# Nanobody design against a Trichosporonaceae methyltransferase

The target was an S-adenosyl-L-methionine-dependent methyltransferase from the fungal family Trichosporonaceae, or possibly one domain of it. The binding site spanned several helices and neighboring loops, one rich in glycine and serine.

Target sequence: MDTEVLPAPNTKHVATLHTRLPNGDEVTLLQQAVDADGTRLGTTGTTLWLGAQVLSAYLASAIEFKPNRGRALELGAGVGYLALTVASLGYDVVTSDIEPVVSRVLSPNAAAAPRGCGTIEAREIDWFDAVRAASEESGPSGSKQGGSTSTDPKSSASLALLDAQYDLVVTTDTIYAPEMTPALWAALERAAAPRPGRRTPTVYIGLERRDPRVVDAAMEMGRQRGCTMRRVAHGRVVKALERAGWHWGPEDWEGIEVWKGKWR

Starting nanobody (VHH) sequence: EVQLVESGGGLVQTGGSLRLSCTASGSLFGLILMGWYRQVPGTQYELVAGIPINGRTRYEDSVKGRFTISRDNAKNTLYLQMNSLKPEDTGMYYCAGVDYRSFTKSWGQGTQVTVSS

Every structure and outcome here came from computer prediction, with nothing measured at the bench. Each step changed the best design so far, called the template, and was compared with it. Changed residues always belong to the binder, and the residues they touch to the target.

## CDR2 and CDR1

Step 1 combined I53→K and R58→N in CDR2. I53 had rested against target E179, while R58 had formed salt bridges with D126, D129 and D152, close to the like-charged R132. The variant ranked far lower and could not be placed reliably on the target. Removing a positive charge from the aspartate cluster was a plausible cause, though the changes were not separated.

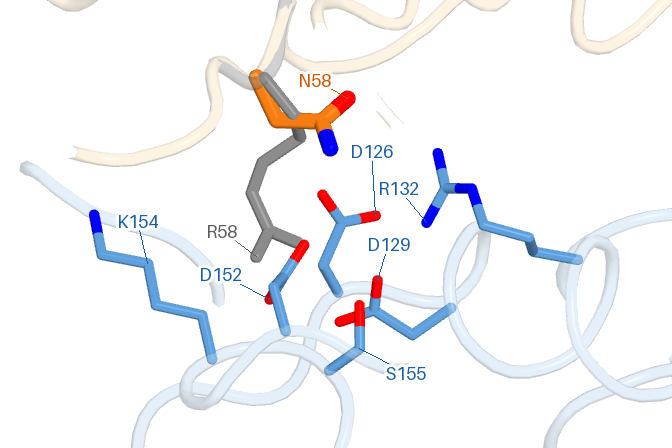
R58→N overlaid on the template's pose near target D126, D129, R132 and D152, with the old side chain gray, the new one orange and target residues blue. These views use one predicted model apiece and draw its polar contacts as dashes; the text goes by what most predictions agree on, which may be fewer bonds.

Step 2 paired L33→V in CDR1 with R56→I in CDR2. L33 had touched target F128, V131 and R132; R56 had lain against I98 and E99, hydrogen-bonded to the E99 backbone and paired with E124. The calculation strongly disfavored this variant and gave no dependable binding mode. Either valine's shorter reach or the loss of arginine's polar contacts could have been responsible.

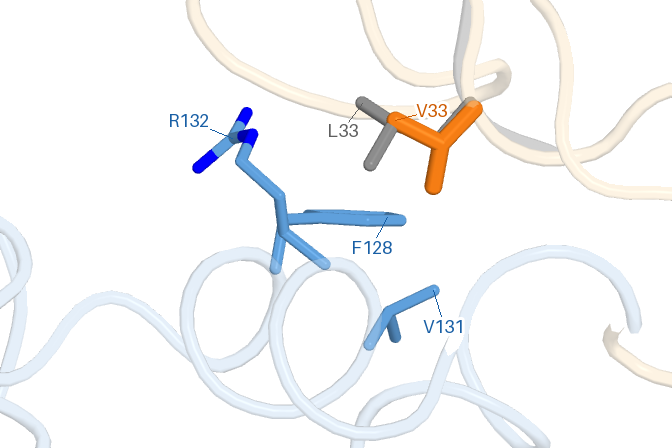
L33→V overlaid on the template's pose beside target F128, V131 and R132.

Step 3 made F29→L, at a CDR1 position with no consistent target contact. Predicted affinity was much higher, and the variant became the template. Leucine made no consistent contact either, while binder L33 lost its packing against target F128, and binder N54 its packing against E179. The contacts did not explain the gain; an effect on CDR1's shape was one possibility.

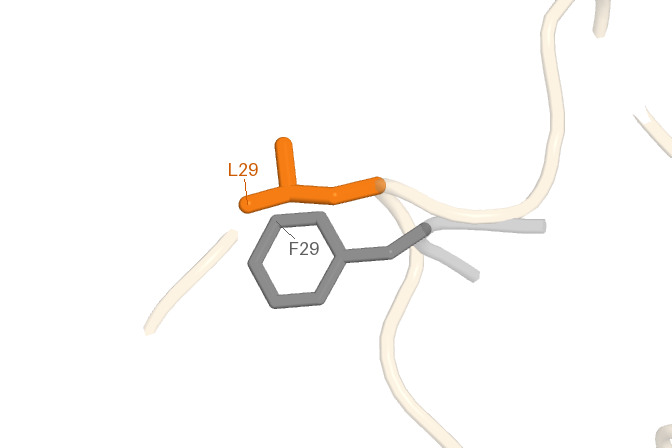
F29→L, with no target residue near enough to be drawn.

## CDR3 and CDR2 along the helices and acidic patch

Step 4 introduced I53→A, V98→E and K105→H. I53 had contacted target E179, and the CDR3 residues V98 and K105 had both leaned on S135. Together the changes were predicted to diminish binding sharply. No trustworthy complex emerged, but lost packing or an added negative charge facing an already acidic site may have contributed.

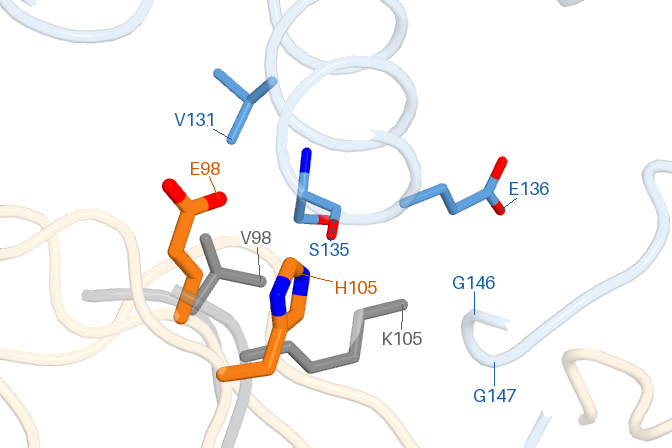
K105→H and V98→E overlaid on the template's pose near target V131, S135 and E136.

Step 5 tried P52→F, R58→T and Y100→H. P52 had sat against target F128 and Y100 against P182; R58, in this template, supplemented its salt bridges with a hydrogen bond to S155. The design ranked far lower. The binder shifted, with F52 and H100 keeping the old partners and T58 only grazing R132. Binder R56 gained a salt bridge to target D126, apparently too little to compensate, although no single change could be blamed.

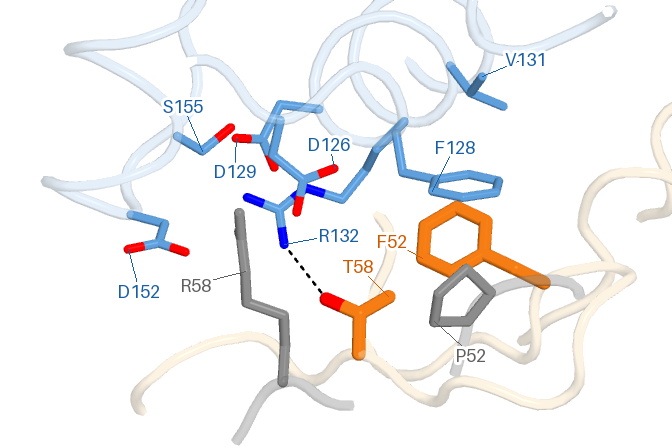
R58→T and P52→F with target D126, F128, D129, R132 and D152.

Step 6 made R58→L alone, replacing the partner of target D126, D129, D152 and S155. Predicted affinity fell steeply. Leucine merely brushed R132, and a new contact between binder Y45 and target G146 did not offset the loss. This isolated change suggested that the acidic cluster needed arginine's charge and hydrogen bonds, which a hydrocarbon side chain cannot supply.

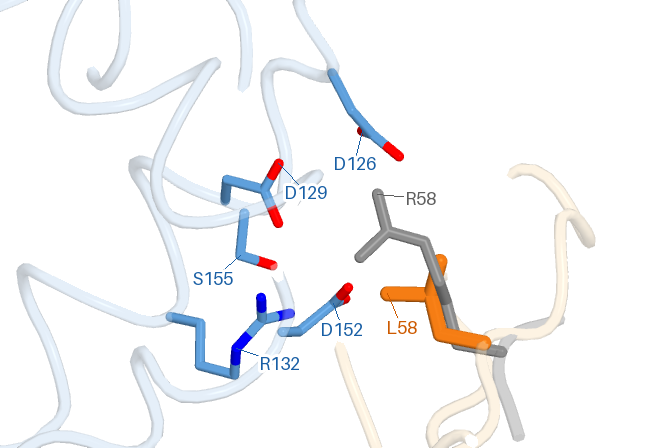
R58→L among target D126, D129, R132, D152 and S155.

## CDR1 beside target V131 and R132

Step 7 combined L33→V with G55→N. L33 had been in contact with target V131 and R132, whereas G55 in CDR2 had no regular partner. The pair was heavily disfavored by the calculation, leaving the binder's placement uncertain. Valine may have been too short, or CDR2 may have needed glycine's backbone freedom.

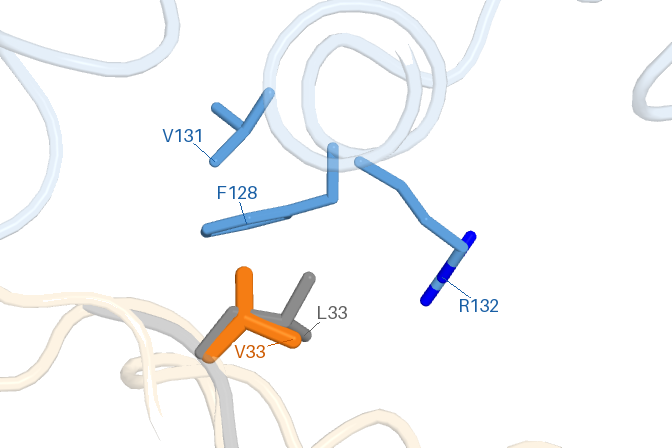
L33→V superimposed on the template's pose, with target F128, V131 and R132.

In step 8, L33→M alone altered the same contact with V131 and R132. It ranked far below the template, with no convincing docked arrangement. Methionine is also nonpolar but is longer and more flexible, so leucine's branched shape probably mattered here.

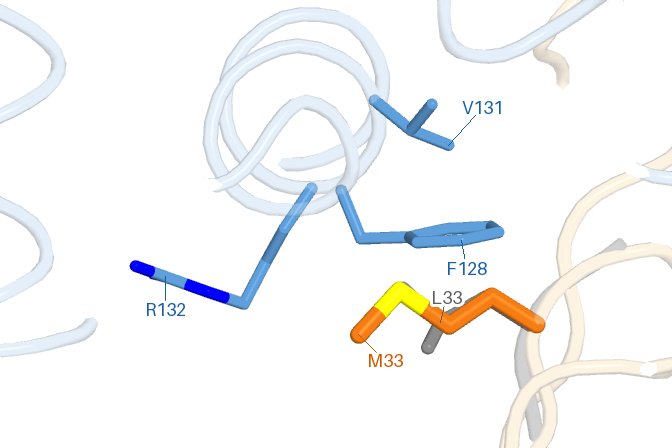
L33→M next to target F128, V131 and R132.

## The surface around target F128 and P182

Step 9 joined P52→D to F103→I. P52 had touched target F128, and the CDR3 ring of F103 had nestled among V131, A134, P182, A186 and R225. Predicted affinity was lower. D52 still met F128 but lay near the like-charged D126, and I103 only skimmed the surface. Binder I32 also lost contact with target P182, and binder R58 its bond to S155. Charge repulsion and poorer filling were both plausible causes.

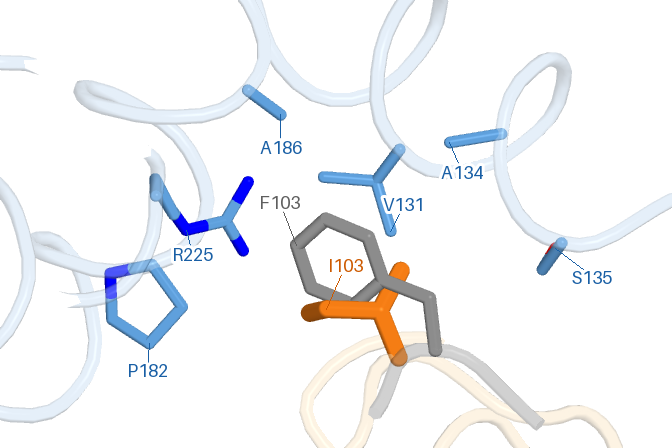
F103→I among target V131, A134, S135, P182, A186 and R225.

Step 10 made N54→D in CDR2, where asparagine had hydrogen-bonded to target E179 and touched M180. The change was predicted to diminish binding greatly. Aspartate kept the M180 contact but not the hydrogen bond; among other rearrangements, binder R58 lost its salt bridge to target D126. As the two side chains are nearly the same size, a negative charge beside E179 was the likely problem.

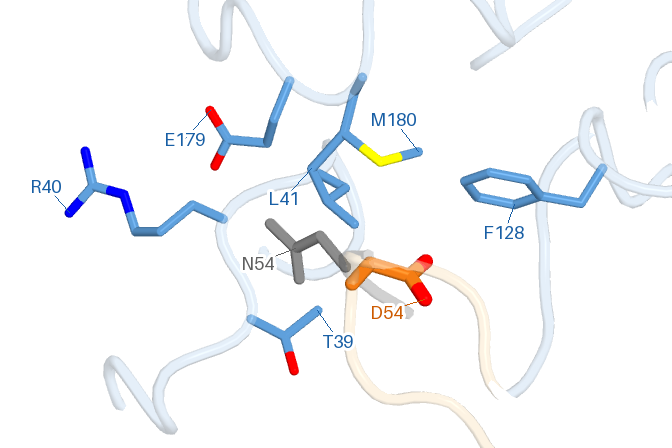
N54→D with nearby target residues, including F128, E179 and M180.

Step 11 brought together P52→S, F103→S and K105→Y. The old residues had met, respectively, target F128, the patch around A134 and P182, and S135. The calculation strongly disfavored the set and settled on no reliable pose. Exchanging a large ring for serine may have removed important packing, but its share was unknown.

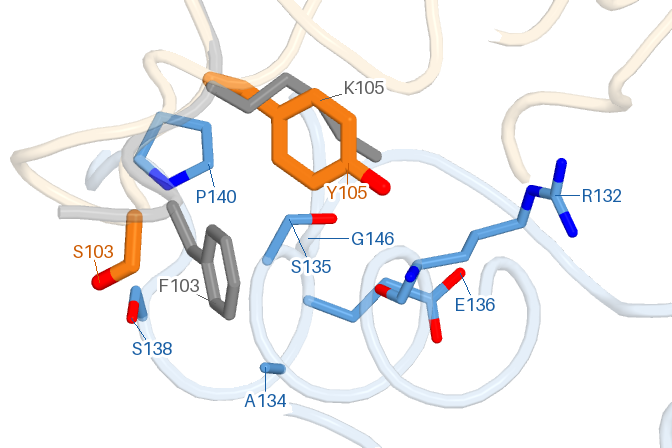
F103→S and K105→Y overlaid on the template's pose near target A134, S135, E136 and P140.

Step 12 tested Y100→R in CDR3, where tyrosine had lain against target P182. The variant ranked much lower, and its contacts could not be modelled with confidence. A long, charged side chain may have been a poor match for the nonpolar proline ring.

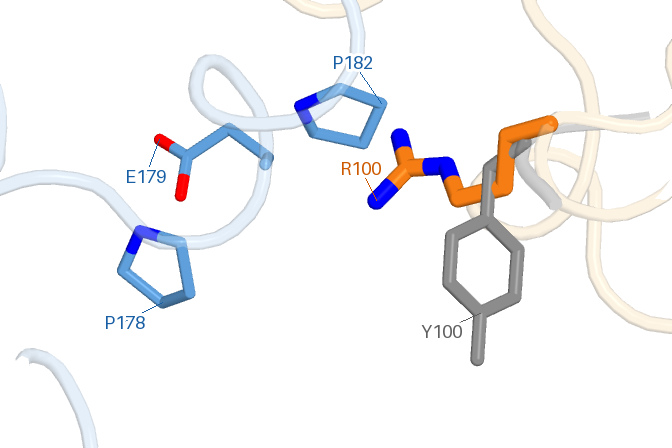
Y100→R overlaid on the template's pose beside target P178, E179 and P182.

Step 13 combined I32→L in CDR1 with Y100→T. I32 had touched target F128 and P182, and Y100 had shared P182. The pair was predicted to boost binding and became the template. L32 kept its partners and also reached V131, while T100 made only glancing contact with P182. Binder F103 lost target V131, and binder W107 lost P140. Better packing at position 32 or less bulk at 100 might have helped; neither was tested alone.

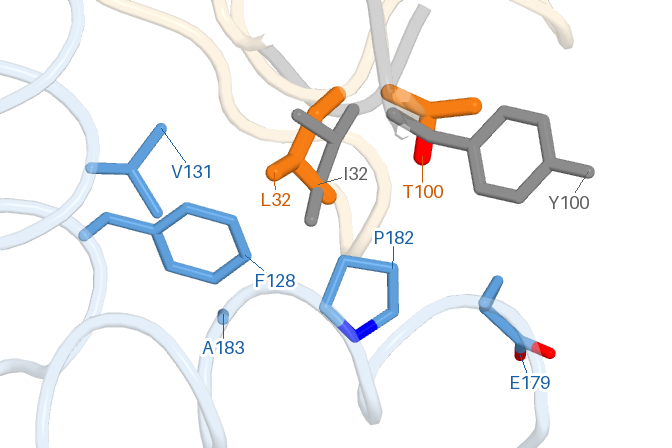
I32→L and Y100→T with target F128, V131, E179, P182 and A183.

Step 14 made the reversal L32→I along with P52→N and N54→I. In this template, L32 had contacted target F128, V131 and P182, P52 had met F128, and N54 had touched only M180. The variant ranked higher and was carried forward. I32 added A183, N52 stayed against F128, and I54 spanned F128 and M180. Binder L33, F103 and W107 regained target F128, V131 and P140, respectively, although binder Q44 lost its packing against S148. Fuller nonpolar coverage around F128 was a likely reason, with credit belonging to the set as a whole.

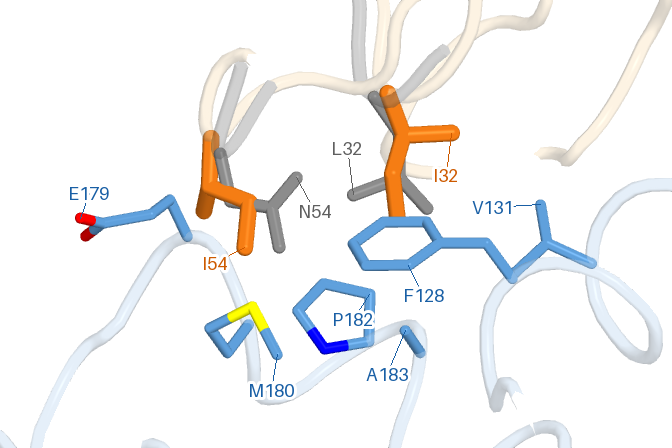
L32→I and N54→I with target F128, V131, M180, P182 and A183.

## The whole interface

The step 14 design was the best overall. It carried F29→L, P52→N, N54→I and Y100→T, ranked far above the start and had a confidently predicted interface.

Final sequence: EVQLVESGGGLVQTGGSLRLSCTASGSLLGLILMGWYRQVPGTQYELVAGINIIGRTRYEDSVKGRFTISRDNAKNTLYLQMNSLKPEDTGMYYCAGVDTRSFTKSWGQGTQVTVSS

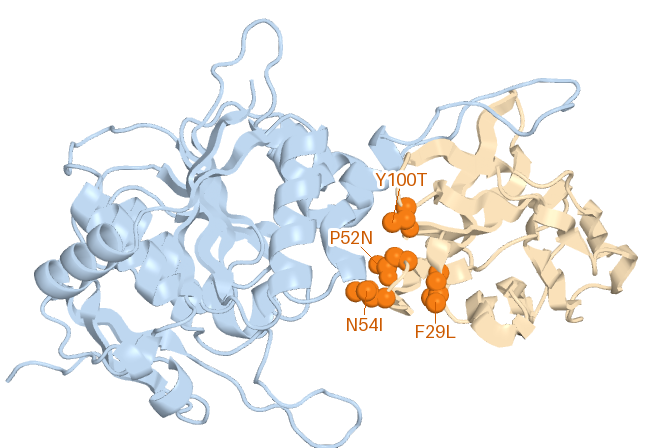
The final complex, with the target pale blue, the binder pale orange and side chains that differ from the start as orange spheres.

The predictions favored arginine at binder position 58, facing target D126, D129 and D152, alongside branched nonpolar residues around target F128: binder I32, L33, I53 and I54. The best design also kept binder R56 at the target E99 backbone, aromatic F103 against the helices, and framework Y45, Y94 and W107 against the target's P140 loop, although none of these was tested alone. Leucine was preferred to phenylalanine at binder position 29 despite making no steady contact, and small, neutral threonine was accommodated at 100.

The calculations argued most clearly against removing the charge at binder position 58, replacing leucine at 33, placing an acid at 54 beside target E179, or putting arginine at 100. Smaller residues at 103 were also disfavored, though they were tried only alongside other changes.